Designing a minibinder against YcgJ

The target is YcgJ, a putative bacterial methyltransferase, and the sequence shown may be just one domain of it.

Target sequence: MSEDIASRDHEGRVIDFGRTAADYEHHRPGFPEGFFDRLVHDRWIAAGERALDLGTGTGTLALGFAARGLEVTGIDIAPELLDVARRAAAERGLSAHFLEARAEATGQDDADFDLVSAGQCWWWFDTDRTIAEAKRILASGGRLLICDFSYLPLPGNVASRTEDLILQHNPGWPKAGWRGVHPEQVQALDRGDFRHVESFSYVTPVAFTHAGWRGRIRTCNGVGSALSTDQVECFDAELAELLAHEFPGELCVPHRVFATSGIKA

The site includes a strand running from E198 to V203, strand residues R256 and F258, a helical patch from P183 to D190, and loop residues such as R179, V181 and V197.

Starting binder, 86 residues: SDLIYNFVVIFERDGGKKIAIIDLEGTNQKTGKTYKVTGIIANIDGKKEAEITINLTGDYDEDDLEEVLDFLADLMEEYYEVVLAQ

Here is the predicted structure of the unmutated complex.
Amino acid sequence: MSEDIASRDHEGRVIDFGRTAADYEHHRPGFPEGFFDRLVHDRWIAAGERALDLGTGTGTLALGFAARGLEVTGIDIAPELLDVARRAAAERGLSAHFLEARAEATGQDDADFDLVSAGQCWWWFDTDRTIAEAKRILASGGRLLICDFSYLPLPGNVASRTEDLILQHNPGWPKAGWRGVHPEQVQALDRGDFRHVESFSYVTPVAFTHAGWRGRIRTCNGVGSALSTDQVECFDAELAELLAHEFPGELCVPHRVFATSGIKA
Amino acid sequence: SDLIYNFVVIFERDGGKKIAIIDLEGTNQKTGKTYKVTGIIANIDGKKEAEITINLTGDYDEDDLEEVLDFLADLMEEYYEVVLAQ
């Protein structure tokens, strides 16, 4: 009856959200409260605005907007993540709507939103189609916001050592060097003829238990979506040993917020 | 690469010329103190190359300068599809 959603990234690789859904749901940190305060201060978002959050997942970005008084709809292809988002909204008393849809074809009306956002998910989308869809549903003067919140591998820190281990188990993994900046997102807005394209970035620490960090890392595209279940278990056991020997105690891992937005003419 | 930067970058177009206005704050890993980078990057008229004019102040060393230049080069190559002219 309902069609199974089989997603592919921009390189055609099959995306299997089911294998990492439990870890994704429980282990990835949401955007910090200070990020939303910064967006309000910089007037990138404002109470009363209508927002559509693309790839909303468990709703962490969408609910941060709702907490700041925006009227929010979140969309994702993964219904189990949307169920988590709905429960979180209800528990917080926040008014937000969550729908199953693709970023490239949202089913929303023309010019109906003041804000379209994508957090932690832009690389999953067909860039040109998503830009075109965002422009269609944005009102004139509306904003497309793309943002990411990711750990920083620094010399000697747990993130850097963890990435070394990922490369041992997955030598073909493009060492992302996601230094937490994404210039390709700026290019996407420029090619889409958005005006006033602006990026900002800052670094903030995130605390993890060993179990929490291991869970977070299993959601990485070099691990959970690239390795078999047996390979992930082997990797995870080695990561546990690495943490026990080299990083005893609770982890404090620097993360970068990177946000870019542009205005629809 | 050491990428501990707080930054704002504003991207403008002026008659087909692409301009990036840079305001970046980094942290010297040896001292824990900060430095600032301000400046402008713009493509060279009629070319795929970009010219960079930046000013660094505060607590930085040669490794920090190299990392900043690497970051700006990566940003400009992705955004402008050009190579920075020095």

The binder's first strand pairs with the target's strand, backbone to backbone, while its helix touches the helical patch. All structures and outcomes here come from computer prediction and may not reflect real binding. Each candidate carries swaps in the binder and is compared with the reference, the best design so far.

Does the Y5H, L75Y candidate weaken or strengthen association with the target? Result: It is predicted to weaken it greatly. In the reference, the backbone of binder Y5 hydrogen-bonds to target R256, and L75, in the helix, makes no steady contact. The candidate finds no reliable position on the target, so neither swap can be singled out.

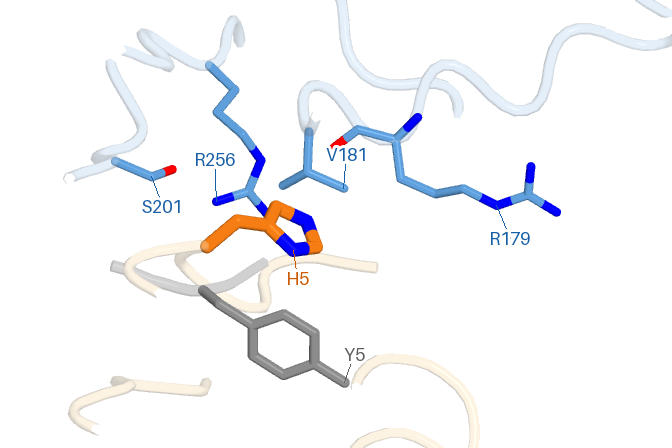
Y5H near target R179, V181, S201 and R256, with the old side chain gray, the new one orange and target residues blue. The close-ups each come from a single predicted structure, whose polar contacts are dashed; the discussion ignores those that don't recur across predictions.

What is the binding outcome of L3V with V8T? Result: A large predicted improvement. Binder position 3 gives up its contacts with target R179 and R256, while T8 rests against target E198 as V8 did. These contacts do not explain the gain, although threonine keeps valine's strand-friendly branching and adds a hydroxyl that may suit this polar spot. Both swaps enter the reference.

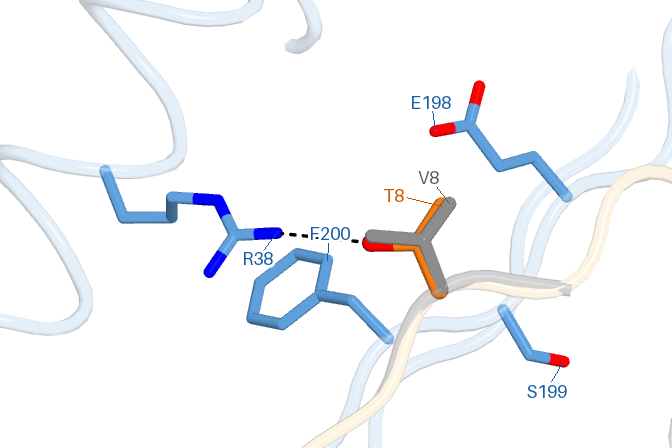
V8T near target R38, E198, S199 and F200.

If we make Y5Q, do we lose affinity? Result: Yes, predicted affinity falls sharply. Binder Q5 keeps the backbone bond to target R256 and adds contacts with S201 and V203. However, binder I4 comes away from target L154 and V203, and binder K18 loses its salt bridge to target D190. The tyrosine ring may help seat the strand as a whole.

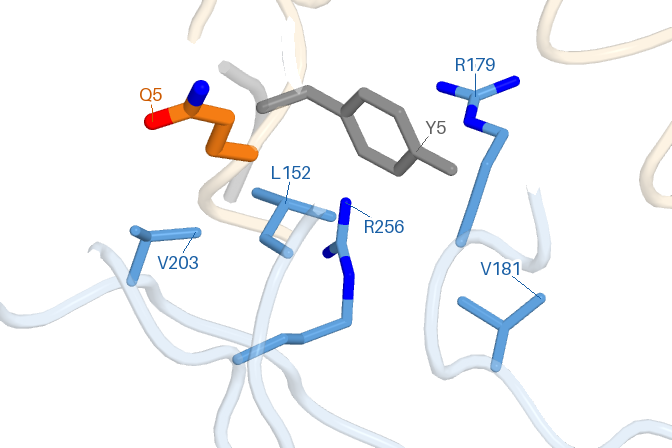
Y5Q near target L152, R179, V181, V203 and R256.

Do D2N, V3L and T8V together weaken or strengthen the association? Result: They weaken it greatly in the model, leaving no dependable binding arrangement. The candidate undoes both adopted swaps and removes a charge at binder position 2, which only grazes target P155. The result is consistent with the value of V3 and T8 as a pair, but D2N may contribute.

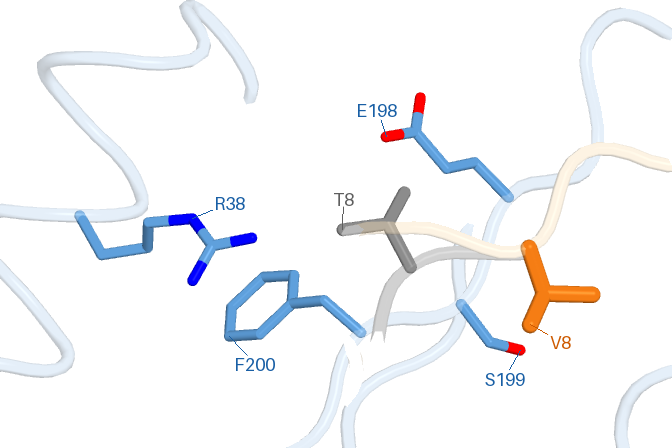
T8V near target R38, E198, S199 and F200.

What does I10P do to binding? Result: A large predicted reduction. Binder I10 lies against target E198, whereas P10 makes no steady contact and the binder sits differently. Proline lacks a backbone NH and fits strands poorly, so it probably distorts the pairing segment.

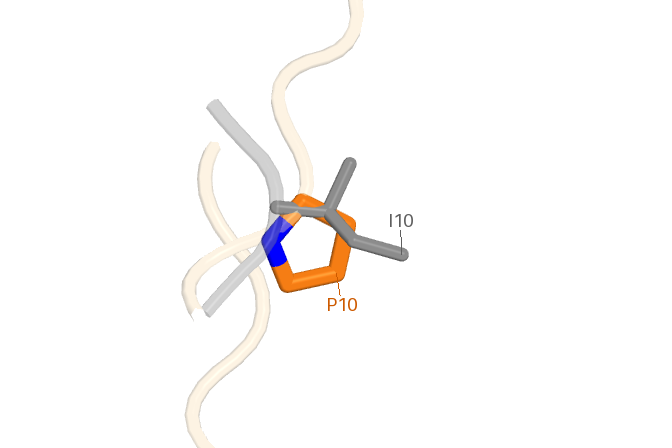
I10P, with no target residue near enough to be drawn.

Do we lose affinity with S1F, N6L and V9S? Result: Yes, computed affinity drops steeply, and no convincing complex forms. In the reference, binder S1 brushes target P155, N6 contacts Y202 and hydrogen-bonds to the V203 backbone, and V9 pairs with S199. Leucine cannot make that side-chain bond, and serine favors strands less than valine, so either could be responsible.

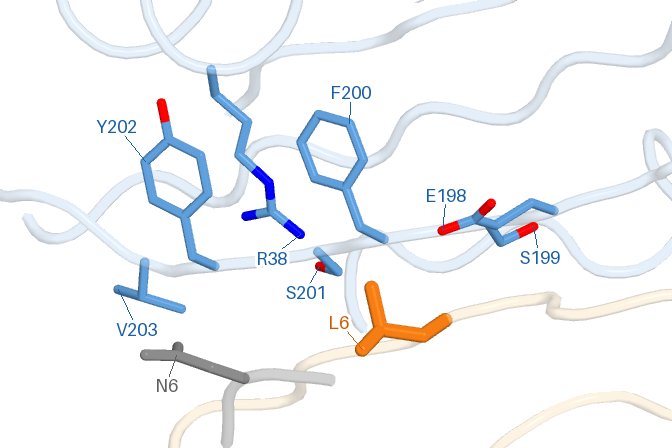
N6L near target S201, Y202 and V203.

Does the F11Y, R13H, E78D candidate weaken or strengthen the association? Result: It is predicted to strengthen it. Binder Y11 keeps phenylalanine's contacts with target V186 and V197, H13 trades a salt bridge to target D190 for a hydrogen bond, and D78 stays against target P183. Elsewhere, binder I4 reaches target L152, and binder E67 and F71 engage target R179. The gain may come from this wider fit. All three swaps join the reference.

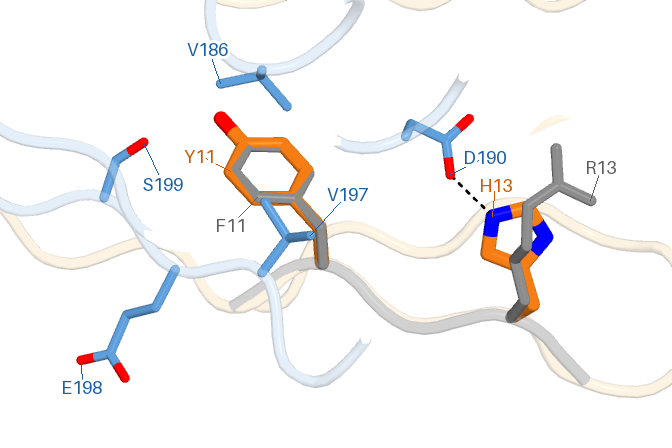
F11Y and R13H near target V186, D190 and V197.

What is the binding outcome of D74Y with Y79I? Result: A predicted reduction. Binder position 74 exchanges a salt bridge to target R179 for packing against W178 and V181. The smaller I79 loses tyrosine's contacts with target V186 and D190, which binder V82 now touches. Binder E67 also loses its bridge to R179, and H13 its bond to D190. The new packing apparently fails to repay these losses.

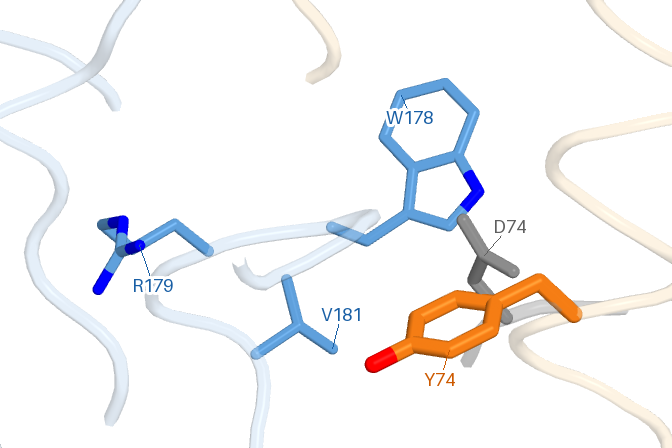
D74Y near target W178, R179 and V181.

If we make V9Q, I10D and H13N, do we lose affinity? Result: Yes, a great deal by prediction, and the binder's placement becomes uncertain. The old binder residues contact target S199, E198 and D190, respectively. Two branched, strand-favoring residues go at once, and D10 would bring a negative charge near acidic E198. Either effect could unsettle the pairing.

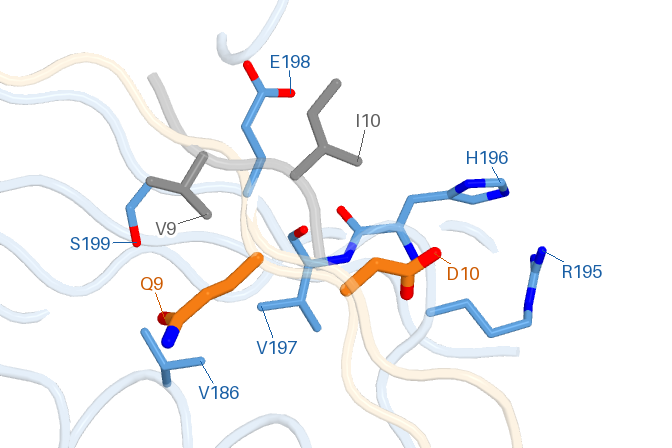
V9Q and I10D near target V197, E198 and S199.

Do F7E, T8M and F71W weaken or strengthen the association? Result: They are expected to weaken it greatly, with no trustworthy fit remaining. Binder F7 nestles against target V181, S201 and F258, a largely nonpolar spot ill suited to glutamate. Methionine lacks the hydroxyl with which binder T8 now bonds to target R38, and tryptophan adds bulk where binder F71 meets target R179 and V181. Any of these could matter.

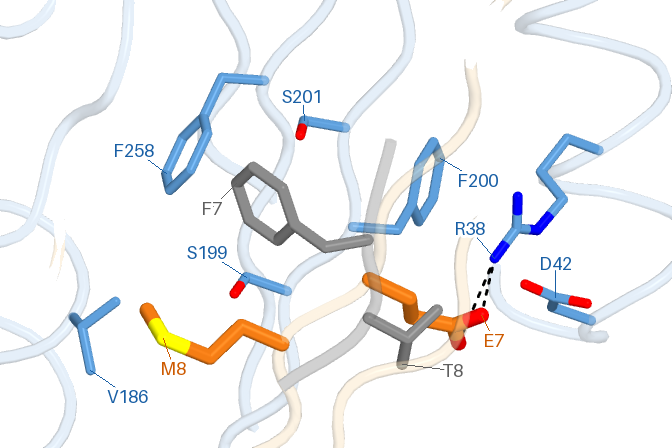
F7E and T8M near target R38, F200, S201 and F258.

How does binding respond to I4K with F71Y? Result: A large predicted reduction, with no reliable placement. Binder I4 sits among the hydrophobic target residues L152, L154 and V203, where a charged lysine would probably be uncomfortable. F71Y also adds a hydroxyl near target R179 and V181, so the cause is not isolated.

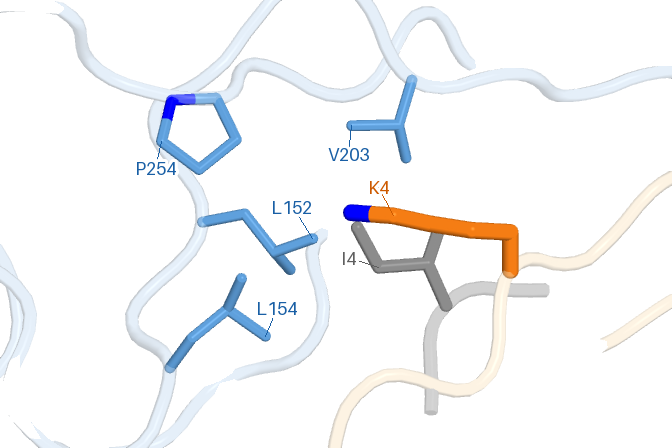
I4K near target L152, L154, V203 and P254.

Do T8I and K18M cost us affinity? Result: Yes, modelled affinity falls far, and the complex is no longer well defined. Binder T8 hydrogen-bonds to target R38, and K18, on the second strand, forms a salt bridge with target D190. The nonpolar replacements can make neither interaction, which plausibly explains the loss.

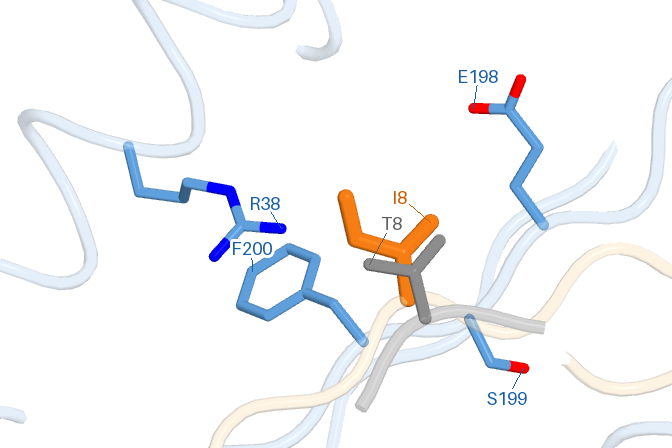
T8I near target R38, E198, S199 and F200.

Does the N6D, T8V, D78E candidate weaken or strengthen the association? Result: It weakens it greatly in the prediction. Binder D6 retains asparagine's contacts, and E78 adds target W178 to its contact with P183. V8 still touches target E198 but cannot bond to R38. Binder Y11 gains a bond to target D190, while binder E67 loses its bridge to R179. The missing hydroxyl at position 8 is one suspect, and the new charge at position 6 is another.

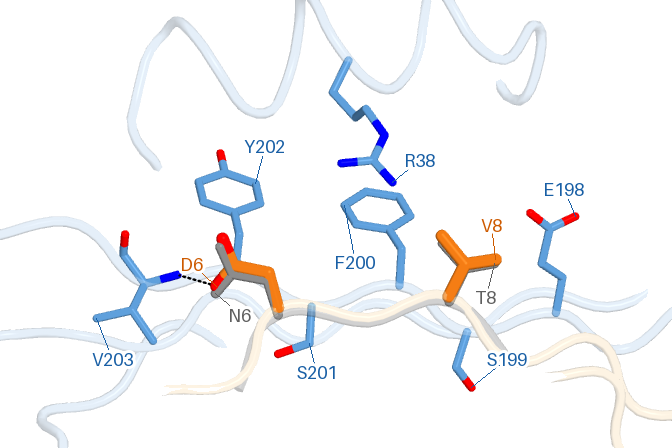
T8V and N6D near target R38, E198, Y202 and V203.

What is the binding outcome of I10T? Result: A predicted improvement. Binder T10 leaves target E198 and only skims V197. Nearby, binder T8 moves from target E198 to F200, V9 settles against S199, and Y11 hydrogen-bonds to D190, although I4 leaves L152 and L154. A smaller, polar residue that still favors a strand may let this stretch sit more snugly. The candidate becomes the reference.

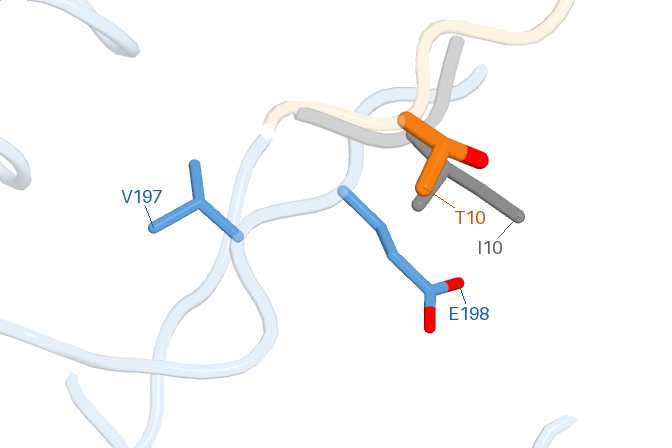
I10T near target V197 and E198.

If we make F7N, F71Y and V83F, do we lose affinity? Result: Yes, predicted affinity falls sharply. Binder N7 adds hydrogen bonds to target S201 but gives up the ring's packing on V181 and F258. Y71 hardly reaches target R179, while F83 adds D190 to valine's contacts with V186 and Q187. The newly gained contacts of binder T8, V9 and Y11 vanish. Losing the ring at position 7 is a likely cause, though it is not tested alone.

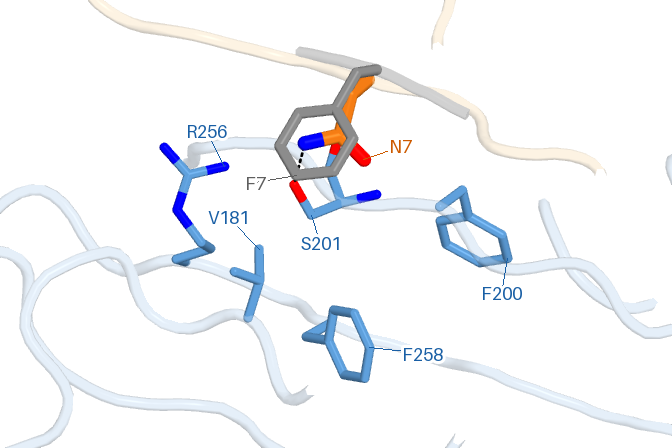
F7N near target V181, S201 and F258.

Do T10V, F71I and D74E weaken or strengthen the association? Result: They are predicted to weaken it greatly. Binder V10 returns to target E198, I71 keeps only a faint touch on R179, and E74 gains a salt bridge to R179 and packing on V181. The binder shifts, and the contacts gained with I10T disappear, even as T8 regains its bond to target R38. Added charge pairing does not seem to make up for the altered fit.

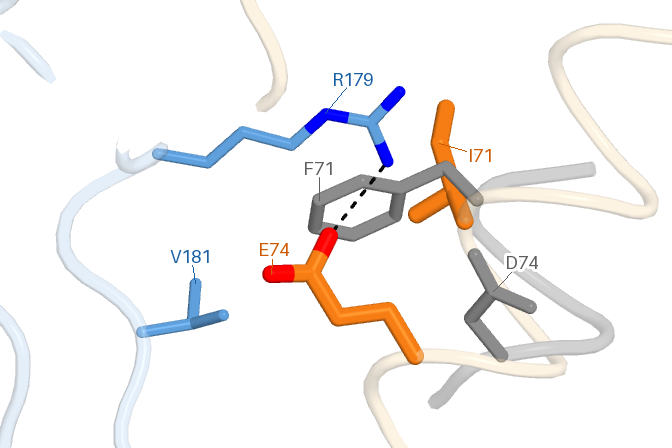
D74E and F71I near target R179 and V181.

What is the binding outcome of S1M with D78E? Result: No meaningful shift is predicted, and the reference stays. Binder position 1 loses a marginal contact with target P155, and position 78 trades a salt bridge to target R179 for packing on P183. Both positions seem to allow some variation.

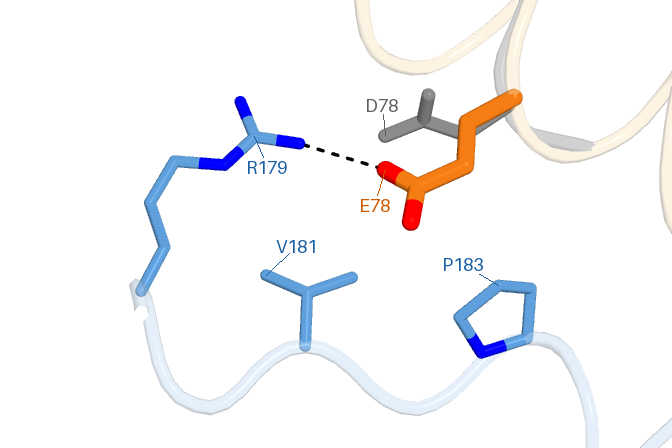
D78E near target R179, V181 and P183.

The best design is the I10T candidate, which carries L3V, V8T, I10T, F11Y, R13H and E78D. It is predicted to bind far better than the start, with a confidently modelled interface.

Final binder: SDVIYNFTVTYEHDGGKKIAIIDLEGTNQKTGKTYKVTGIIANIDGKKEAEITINLTGDYDEDDLEEVLDFLADLMEDYYEVVLAQ

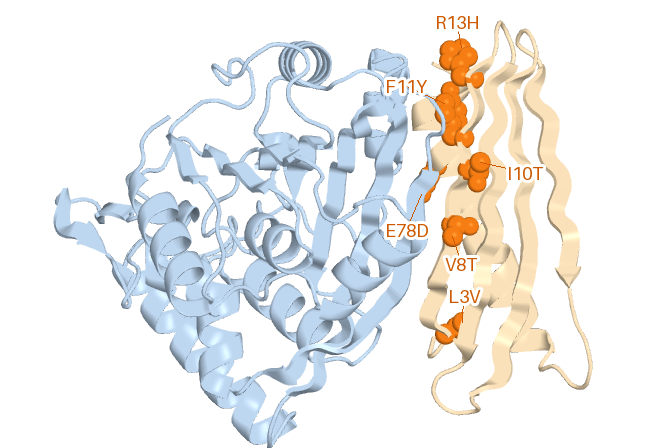
The final complex, with the target pale blue, the binder pale orange and side chains that differ from the start as orange spheres.

The predictions favor a binder whose first strand pairs with target V197, S199 and S201 through positions 11, 9 and 7. Along it, they favor hydrophobic I4 against target V203, tyrosine at 5, asparagine at 6 bonding to the V203 backbone, and aromatic F7 against V181 and F258. Small, branched residues suit 8 to 10, with threonine on either side of V9. Binder Y11, H13 and K18 supply hydrogen bonds and a positive charge to target D190. On the helix, the favored design sets F71 and an acidic residue at 78 by target R179, with L75, Y79, V82 and V83 covering the surface from V181 to Q187.

The predictions argue against proline in the pairing strand and against glutamine at 5. Less certainly, since these swaps come in groups, they disfavor a charge at 4, a polar residue at 7, nonpolar residues at 8 or 18, and replacing F71. A new local contact is a poor guide when the rest of the interface loosens.